# Reading a minibinder's interface with LolB

The binder covered a surface of loops on LolB, an outer-membrane lipoprotein from Alphaproteobacteria. These loops offered aromatic side chains to lean against, backbone groups for hydrogen bonding, and lysines to pair with acids.

Target sequence: MASARPSAAQRRYLESGLTQPGGKLPLFDEQGQRVPEKVVRGCVERGWAEPWFKNPLKPDWLVCKLTDKGRVALSGQTQWTIR

Starting design, a helical minibinder of 94 residues: QNIYDVLLSPDEETKKFIRKNGLIKDLNKFYNVRNDIAEEVYKREEAKPEGERLSEKEIEKEVEKEFEKIFGKILSKSAKKLLKYLEKLLKKYQ

Computed backbone of the complex, before any changes:
């Protein structure tokens, strides 16, 4: 699997942000389960998502937003669609 | 402990209530709104000299105060269901 492409789980997570103000990503999936930490961290490590605010009082509330790099990754465009 | 921390790791009864009542979007929205408020309070406190900053406990209290203002403005059917559920859970955890 190419390291530059989101997995199916990562894709579902990131796609949730396409219709949300500010690209906000969910804490819970459509089944009511918490989005797995592995999925979130993987997206953050690749720059497809970034923590919106790392709340010091509530570290388990790792809420993220979709980045421009994440939008490009979802579109299937090349990795050099810039900057 | 507060009710939002409980909802991060809900028991099976709570998960069933959330799914049956269509509350997943509202739950995500409430976490987003509280985190927005927390960010604003932290930004405001960071702008102060260190000796003038609110304590951790005072910051949490301020966040709750601001959240209550937003909570009263969000009175959709789904938000009312979530509010009622949260109040019920709060009584359970007294």
């Amino acid at each position: 699997m190419a390291s530059a492409r989101p997995s199916a789980a990562q894709r579902r997570y990131l796609e949730s942000g396409l219709t949300q103000p500010g690209g906000k990503l969910p804490l819970f999936d459509e089944q009511g389960q918490r989005v797995p930490e592995k999925v979130v961290r993987g997206c953050v490590e690749r720059g497809w998502a970034e923590p919106w605010f790392k709340n010091p009082l509530k570290p388990d509330w790792l809420v993220c937003k979709l980045t421009d790099k994440g939008r490009v990754a979802l579109s299937g465009q090349t990795q050099w669609t810039i900057r | 402990q507060n009710i939002y921390d409980v909802l991060l790791s809900p028991d099976e009864e709570t998960k069933k209530f959330i799914r049956k009542n269509g509350l997943i979007k509202d739950l995500n929205k409430f976490y987003n709104v509280r985190n927005d408020i927390a960010e604003e309070v932290y930004k405001r406190e960071e702008a102060k000299p260190e000796g003038e900053r609110l304590s951790e406990k005072e910051i949490e209290k301020e966040v709750e105060k601001e959240f209550e203002k937003i909570f009263g403005k969000i009175l959709s059917k789904s938000a009312k269901k979530l509010l009622k559920y949260l109040e019920k859970l709060l009584k359970k955890y007294q």

All structures here were computed, so every effect on binding is a prediction rather than a measurement.

The binder's helix 3 ran across two stretches of the target, one around F28 and another from W52 to V63. Helix 1 met target W61, helix 2 reached target Q31, and helix 4 lay beside target L57 and K58. Each mutant of the binder was made from, and compared with, the best design so far, called the reference.

## Helix 3 and its flanking helices

The binder carrying N35Y fell far short of the reference in predicted binding. In the middle of helix 3, N35 had rested against target F53 and V63 and hydrogen-bonded to target N55. The mutant had no reliable modelled placement. A tyrosine ring was probably too bulky for a space that suited an amide.

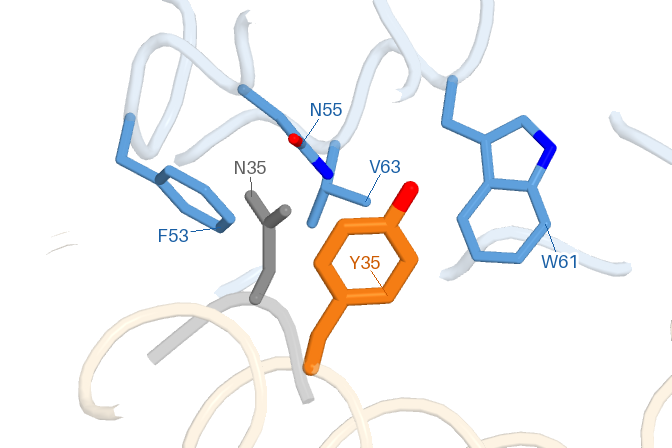
N35Y is shown near target F53, N55, W61 and V63, with the old side chain gray, the new one orange and the target residues blue. In every panel, a dashed line is a polar contact in that particular model; only those that persist from model to model count as bonds in the text.

After N28E and N35S, modelled binding moved sharply downward. Binder N28 had hydrogen-bonded to the backbone of target L27 and F28. Glutamate lacks asparagine's side-chain hydrogen-bond donor, while serine shortened the reach of position 35. Either could explain why no convincing complex emerged.

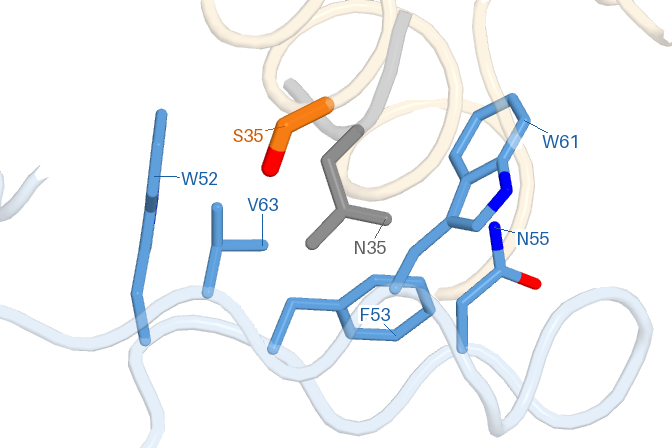
N35S is overlaid on the reference pose beside target W52, F53, N55 and V63.

The prediction for L8S suggested much poorer binding. On helix 1, L8 had nestled against target R34 and W61. The mutant's position on the target was uncertain, but a small, polar serine would presumably have left that surface poorly covered.

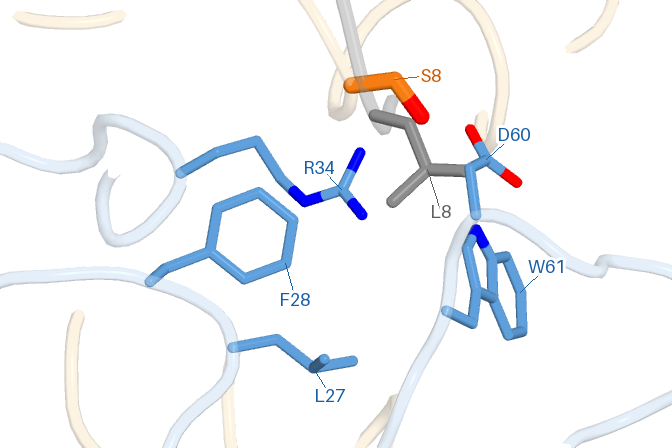
L8S is shown with target L27, F28, R34 and W61.

When E39W with E60W was set against the reference, the computed advantage went heavily to the reference. Binder E39 had hydrogen-bonded to target W52 and touched F53, while binder E60 had formed a salt bridge with target K58. No dependable pose remained, and the effects of adding two large rings and removing two charges could not be separated.

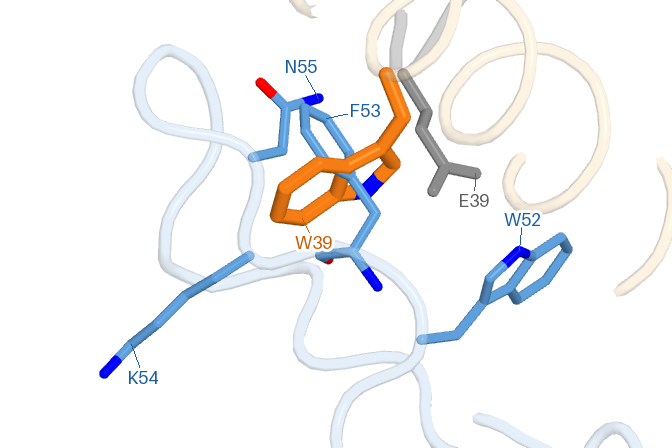
E39W is overlaid on the reference pose near target W52, F53, K54 and N55.

The predicted outcome for L7E with Y31V was a loss. Binder L7 had only grazed target F28, whereas binder Y31 had spanned target L27, F28 and W61. The mutant could not be placed reliably. Valine may have been too short to bridge that hydrophobic patch, or the new charge nearby may have been unwelcome.

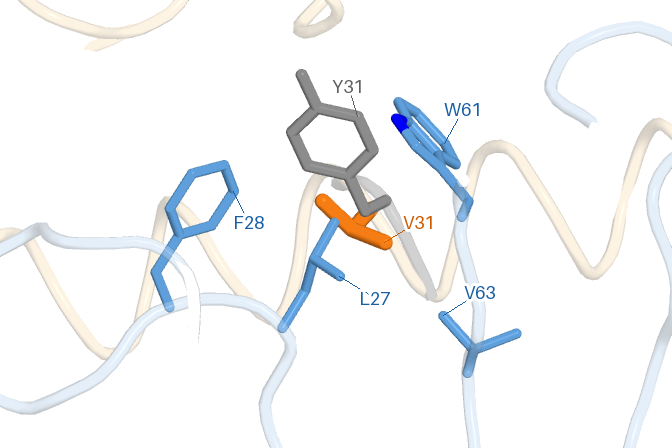
Y31V is shown among target L27, F28, W61 and V63.

With E60I applied, binding was expected to go down steeply. Isoleucine could not keep helix 4's salt bridge to target K58, and the complex was left ill-defined. This edge position seemed to prefer an acid, though the bridge was not necessarily the whole reason. The starting design remained the reference.

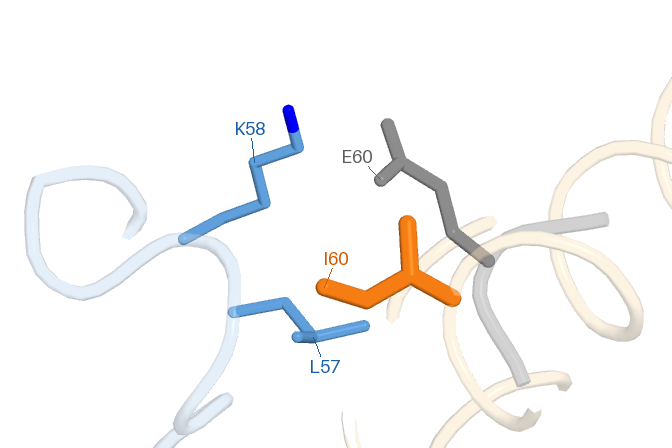
E60I is overlaid on the reference pose beside target L57 and K58.

## The target's loop backbones

The binder carrying K15S and R34H outperformed the reference in predicted binding. On helix 2, K15 had merely brushed target Q33. Serine settled against target G32 and Q33 and hydrogen-bonded to the G32 backbone, as suits a short hydroxyl side chain facing a glycine. Binder H34 kept arginine's contact with target W61 and added K58.

Elsewhere, binder D5 gained a hydrogen bond to target W61, and binder L8 and V63 reached target F28 and L57, respectively. Binder N35 lost its hydrogen bond to target N55, and binder E60 its salt bridge. Neither mutation could take sole credit, and both were carried forward.

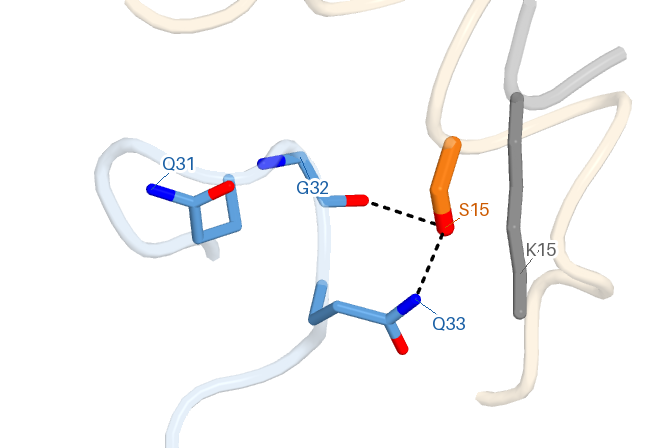
K15S is shown next to target Q31, G32 and Q33.

After P10S and E39V, modelled binding dropped far below the new reference. Binder P10, in a loop, had skimmed target F28 and G32 through R34, while binder E39 had leaned on target F53. No trustworthy pose was found. Losing proline may have loosened the loop, and valine tends to suit helices less well than glutamate.

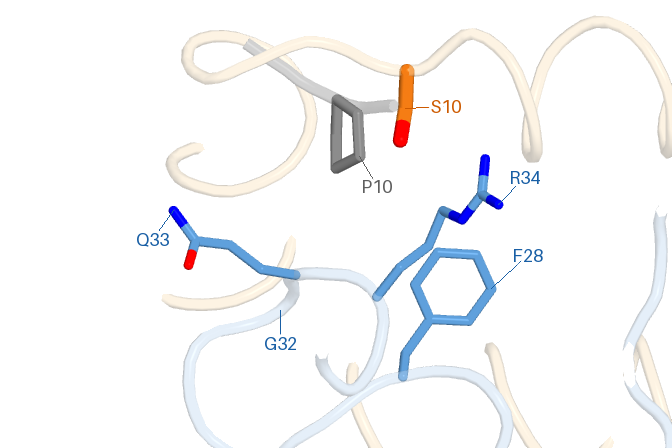
P10S is shown with target F28, G32, Q33 and R34.

Modelling L7I with N28F suggested much weaker binding. The mutation at 7 was conservative and at the fringe of target F28, but phenylalanine at 28 removed the amide that bonded to the target's L27 and F28 backbone. With no settled complex to inspect, that loss was a plausible but unisolated cause.

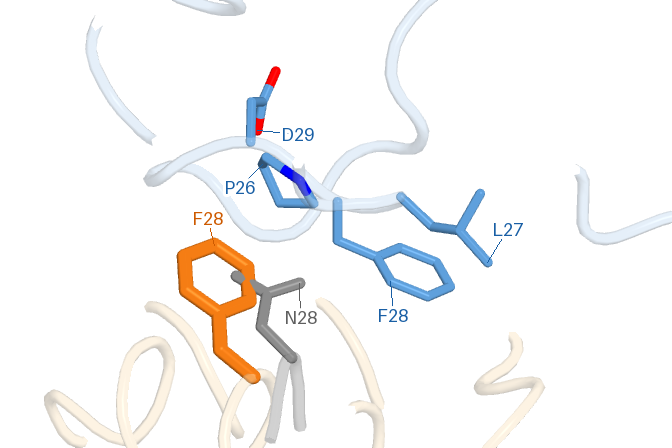
N28F is shown beside target P26, L27, F28 and D29.

When I24V with N35Q was set against the reference, the computed advantage went to the mutant. Binder V24 kept isoleucine's contact with target F28 but released D29, E30 and G32. Binder Q35 retained target W52 and V63, added F53, and hydrogen-bonded to the F53 and V63 backbone. One extra methylene apparently brought the amide within reach, although valine may also have helped. Both mutations joined the reference.

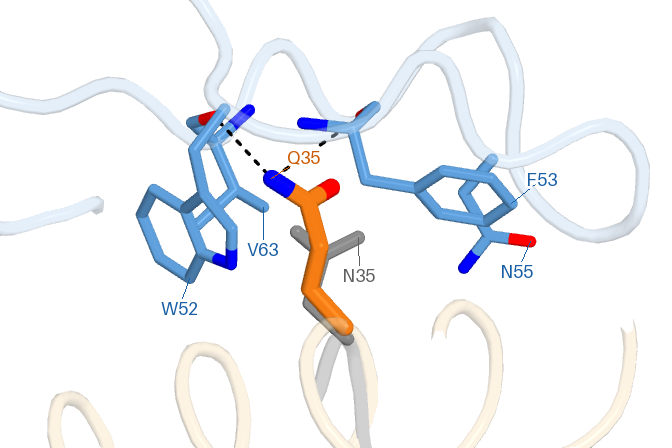
N35Q is shown among target W52, F53, N55 and V63.

## The rim and the helices behind it

The predicted outcome for E60K with I74V was a large loss. Binder position 60 still touched target L57, and position 74 had no lasting contact before or after. However, binder Y4 lost target W61 and binder D5 lost its bonds to target K58 and W61, while binder L8 and S9 picked up K58. A positive charge near that lysine may have disturbed its pairing with helix 1.

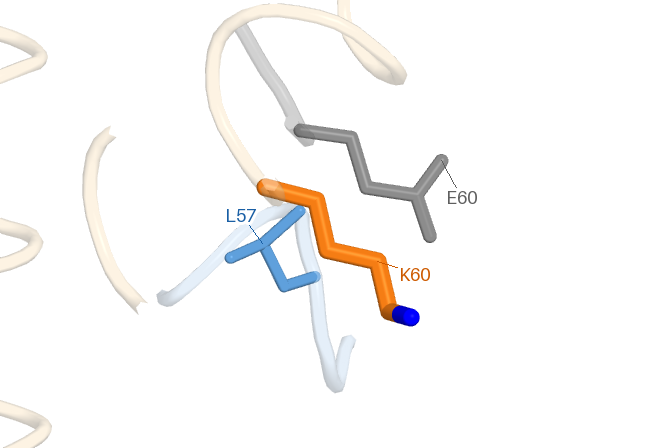
E60K is shown beside target L57.

With S15K and G72K applied, binding was expected to fall sharply. The restored lysine at 15 lost serine's hold on target G32 and Q33, while position 72 on helix 4 stayed clear of the target. Binder D5 lost its bonds again, and binder L8 left target F28, suggesting that helix 1 had shifted.

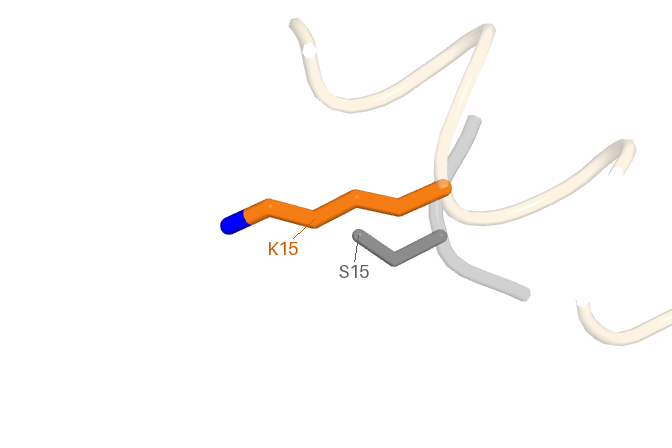
S15K is shown with the old binder overlaid on the new pose and no target residue near enough to draw.

The binder carrying S15K and F30A badly underperformed the reference in predicted binding. K15 touched target F28 instead of G32 and Q33, and neither side chain at binder position 30 engaged the target. Binder H34 gained target L57, but binder Y4 lost target W61 and D5 lost its bonds.

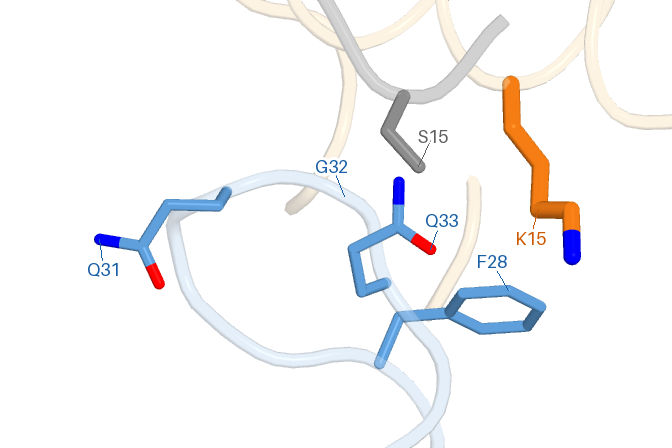
S15K is shown with target F28, Q31, G32 and Q33.

After V6L and S15K, modelled binding moved far downward. Binder position 6 made no persistent target contact either way, and K15 traded the backbone hydrogen bond for a glancing touch on target F28. The same helix 1 contacts disappeared, casting suspicion on the shared lysine.

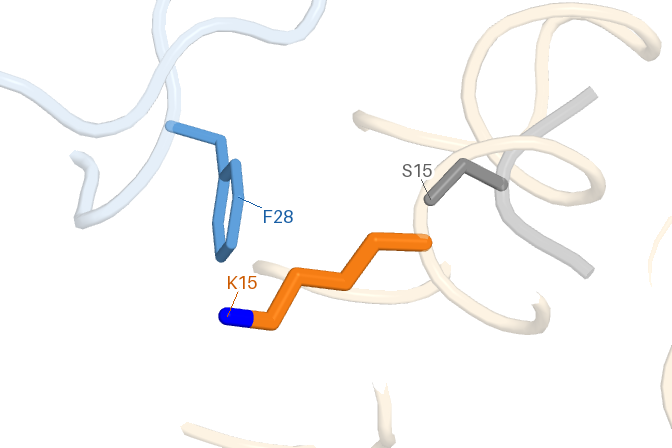
S15K is shown near target F28, with the old binder overlaid on the new pose.

The prediction for S15K alone indicated far poorer binding. No reliable complex emerged, but this mutant isolated the importance of serine. Lysine probably could neither fit so close to target G32 nor reproduce the hydrogen bond to its backbone.

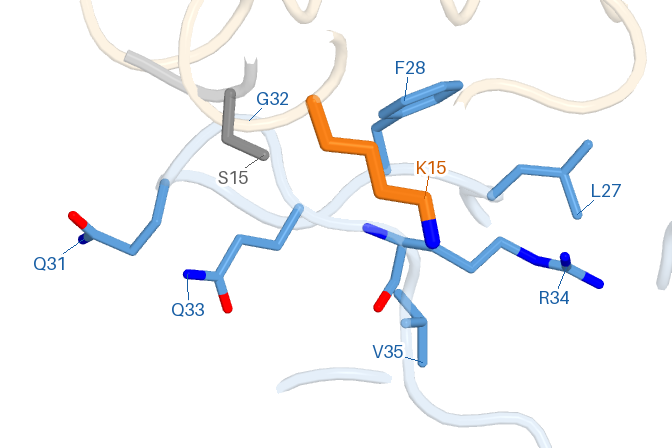
S15K is overlaid on the reference pose near target F28, Q31, G32 and Q33.

The computed comparison of T14A plus I74V with the reference ended roughly in a tie. Neither position, on helices 2 and 4, held the target before or after, and neither mutation was kept. The tolerance of I74V here pointed to E60K as the likelier culprit in their earlier pairing.

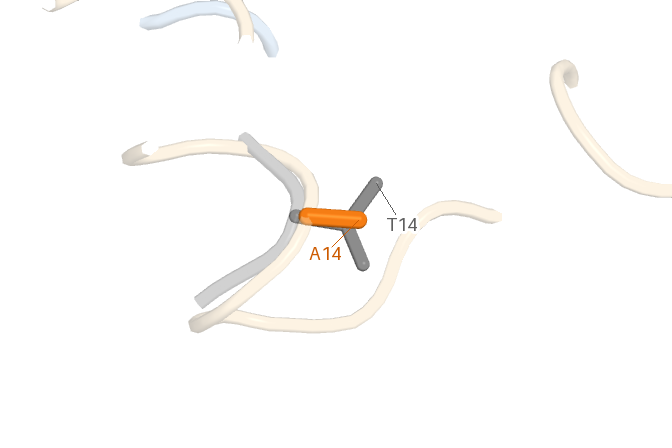
T14A is shown with no target residue close enough to draw.

The predicted outcome for S15K with E56L was a heavy loss. Binder S15 had held target G32, and E56 on helix 4 had lightly touched target P56 and L57. The mutant's placement was unresolved, and because S15K was so damaging alone, little could be learned about the leucine.

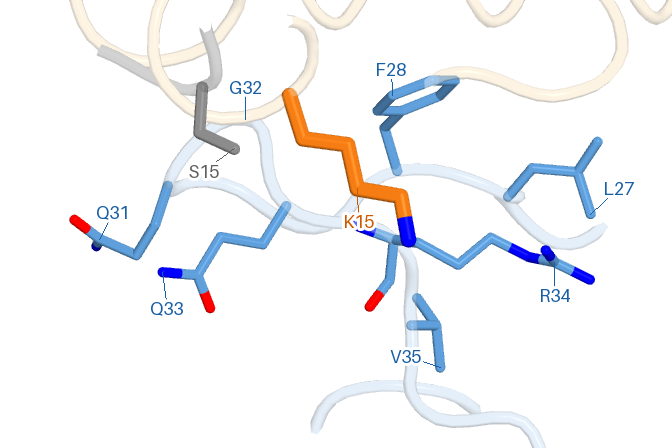
S15K is laid onto the reference pose beside target Q31, G32, Q33 and R34.

With F30A applied alone, binding was expected to go up. Neither phenylalanine nor alanine at this helix 3 position made sustained contact with the target, so the contacts did not explain the gain. F30A entered the reference; its earlier benefit had apparently been masked by S15K.

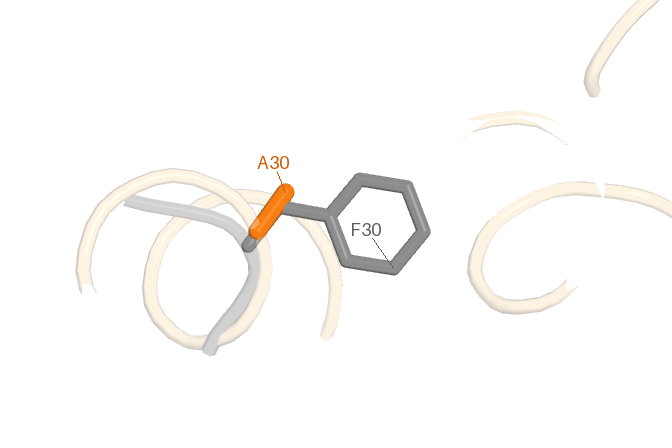
F30A is shown with no target residue within drawing distance.

The binder carrying E56L fell far below that reference in predicted binding. Leucine pressed against target L57, which glutamate had only grazed. Binder P10, V24 and Y31 gained target F28, E30 and P26, respectively, but binder Y4 left target W61, D5 lost its hydrogen bond to that tryptophan, and L8 left target L27. The new hydrophobic contact may have tilted the binder at helix 1's expense, and the mutation was dropped.

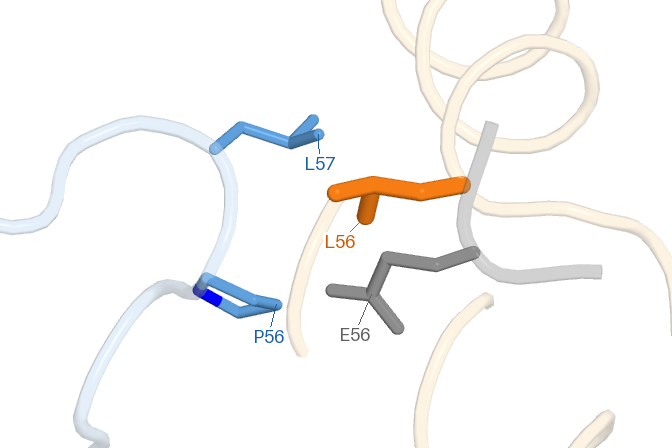
E56L is shown beside target P56 and L57.

## The whole interface

The best design carried K15S, I24V, F30A, R34H and N35Q. It was predicted to bind far better than the start, with a confidently modelled interface.

Final sequence: QNIYDVLLSPDEETSKFIRKNGLVKDLNKAYNVHQDIAEEVYKREEAKPEGERLSEKEIEKEVEKEFEKIFGKILSKSAKKLLKYLEKLLKKYQ

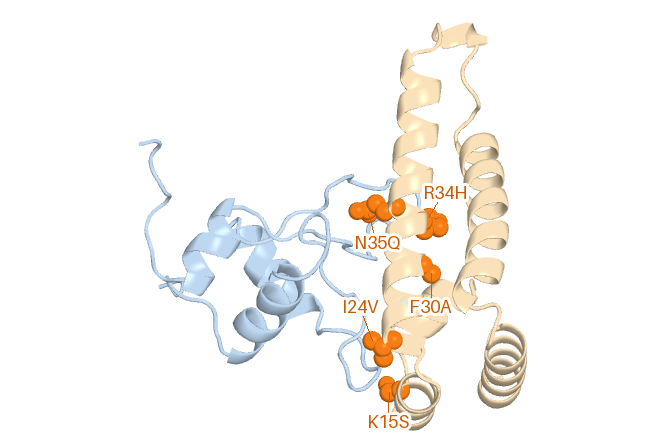
The final complex is shown with the target pale blue, the binder pale orange and the side chains that differ from the start as orange spheres.

The predictions favored polar side chains sized to reach the target's loop backbones: serine at binder position 15 for target G32, asparagine at 28 for target L27 and F28, and glutamine at 35 for target F53 and V63. Support for the latter two choices came from paired mutations. They also favored hydrophobic cover of target F28 and W61 by binder L8 and Y31, and alanine over phenylalanine at binder position 30.

Around this centre, the favored model kept binder Y4 on target W61, binder D5 and D36 paired with target K58 and K24, and glutamates at binder positions 56 and 60. The predictions argued against lysine at 15, tyrosine at 35, serine at 8, and hydrophobic replacements for those two glutamates. New contacts at the rim brought no predicted benefit when helix 1 lost its hold on target W61.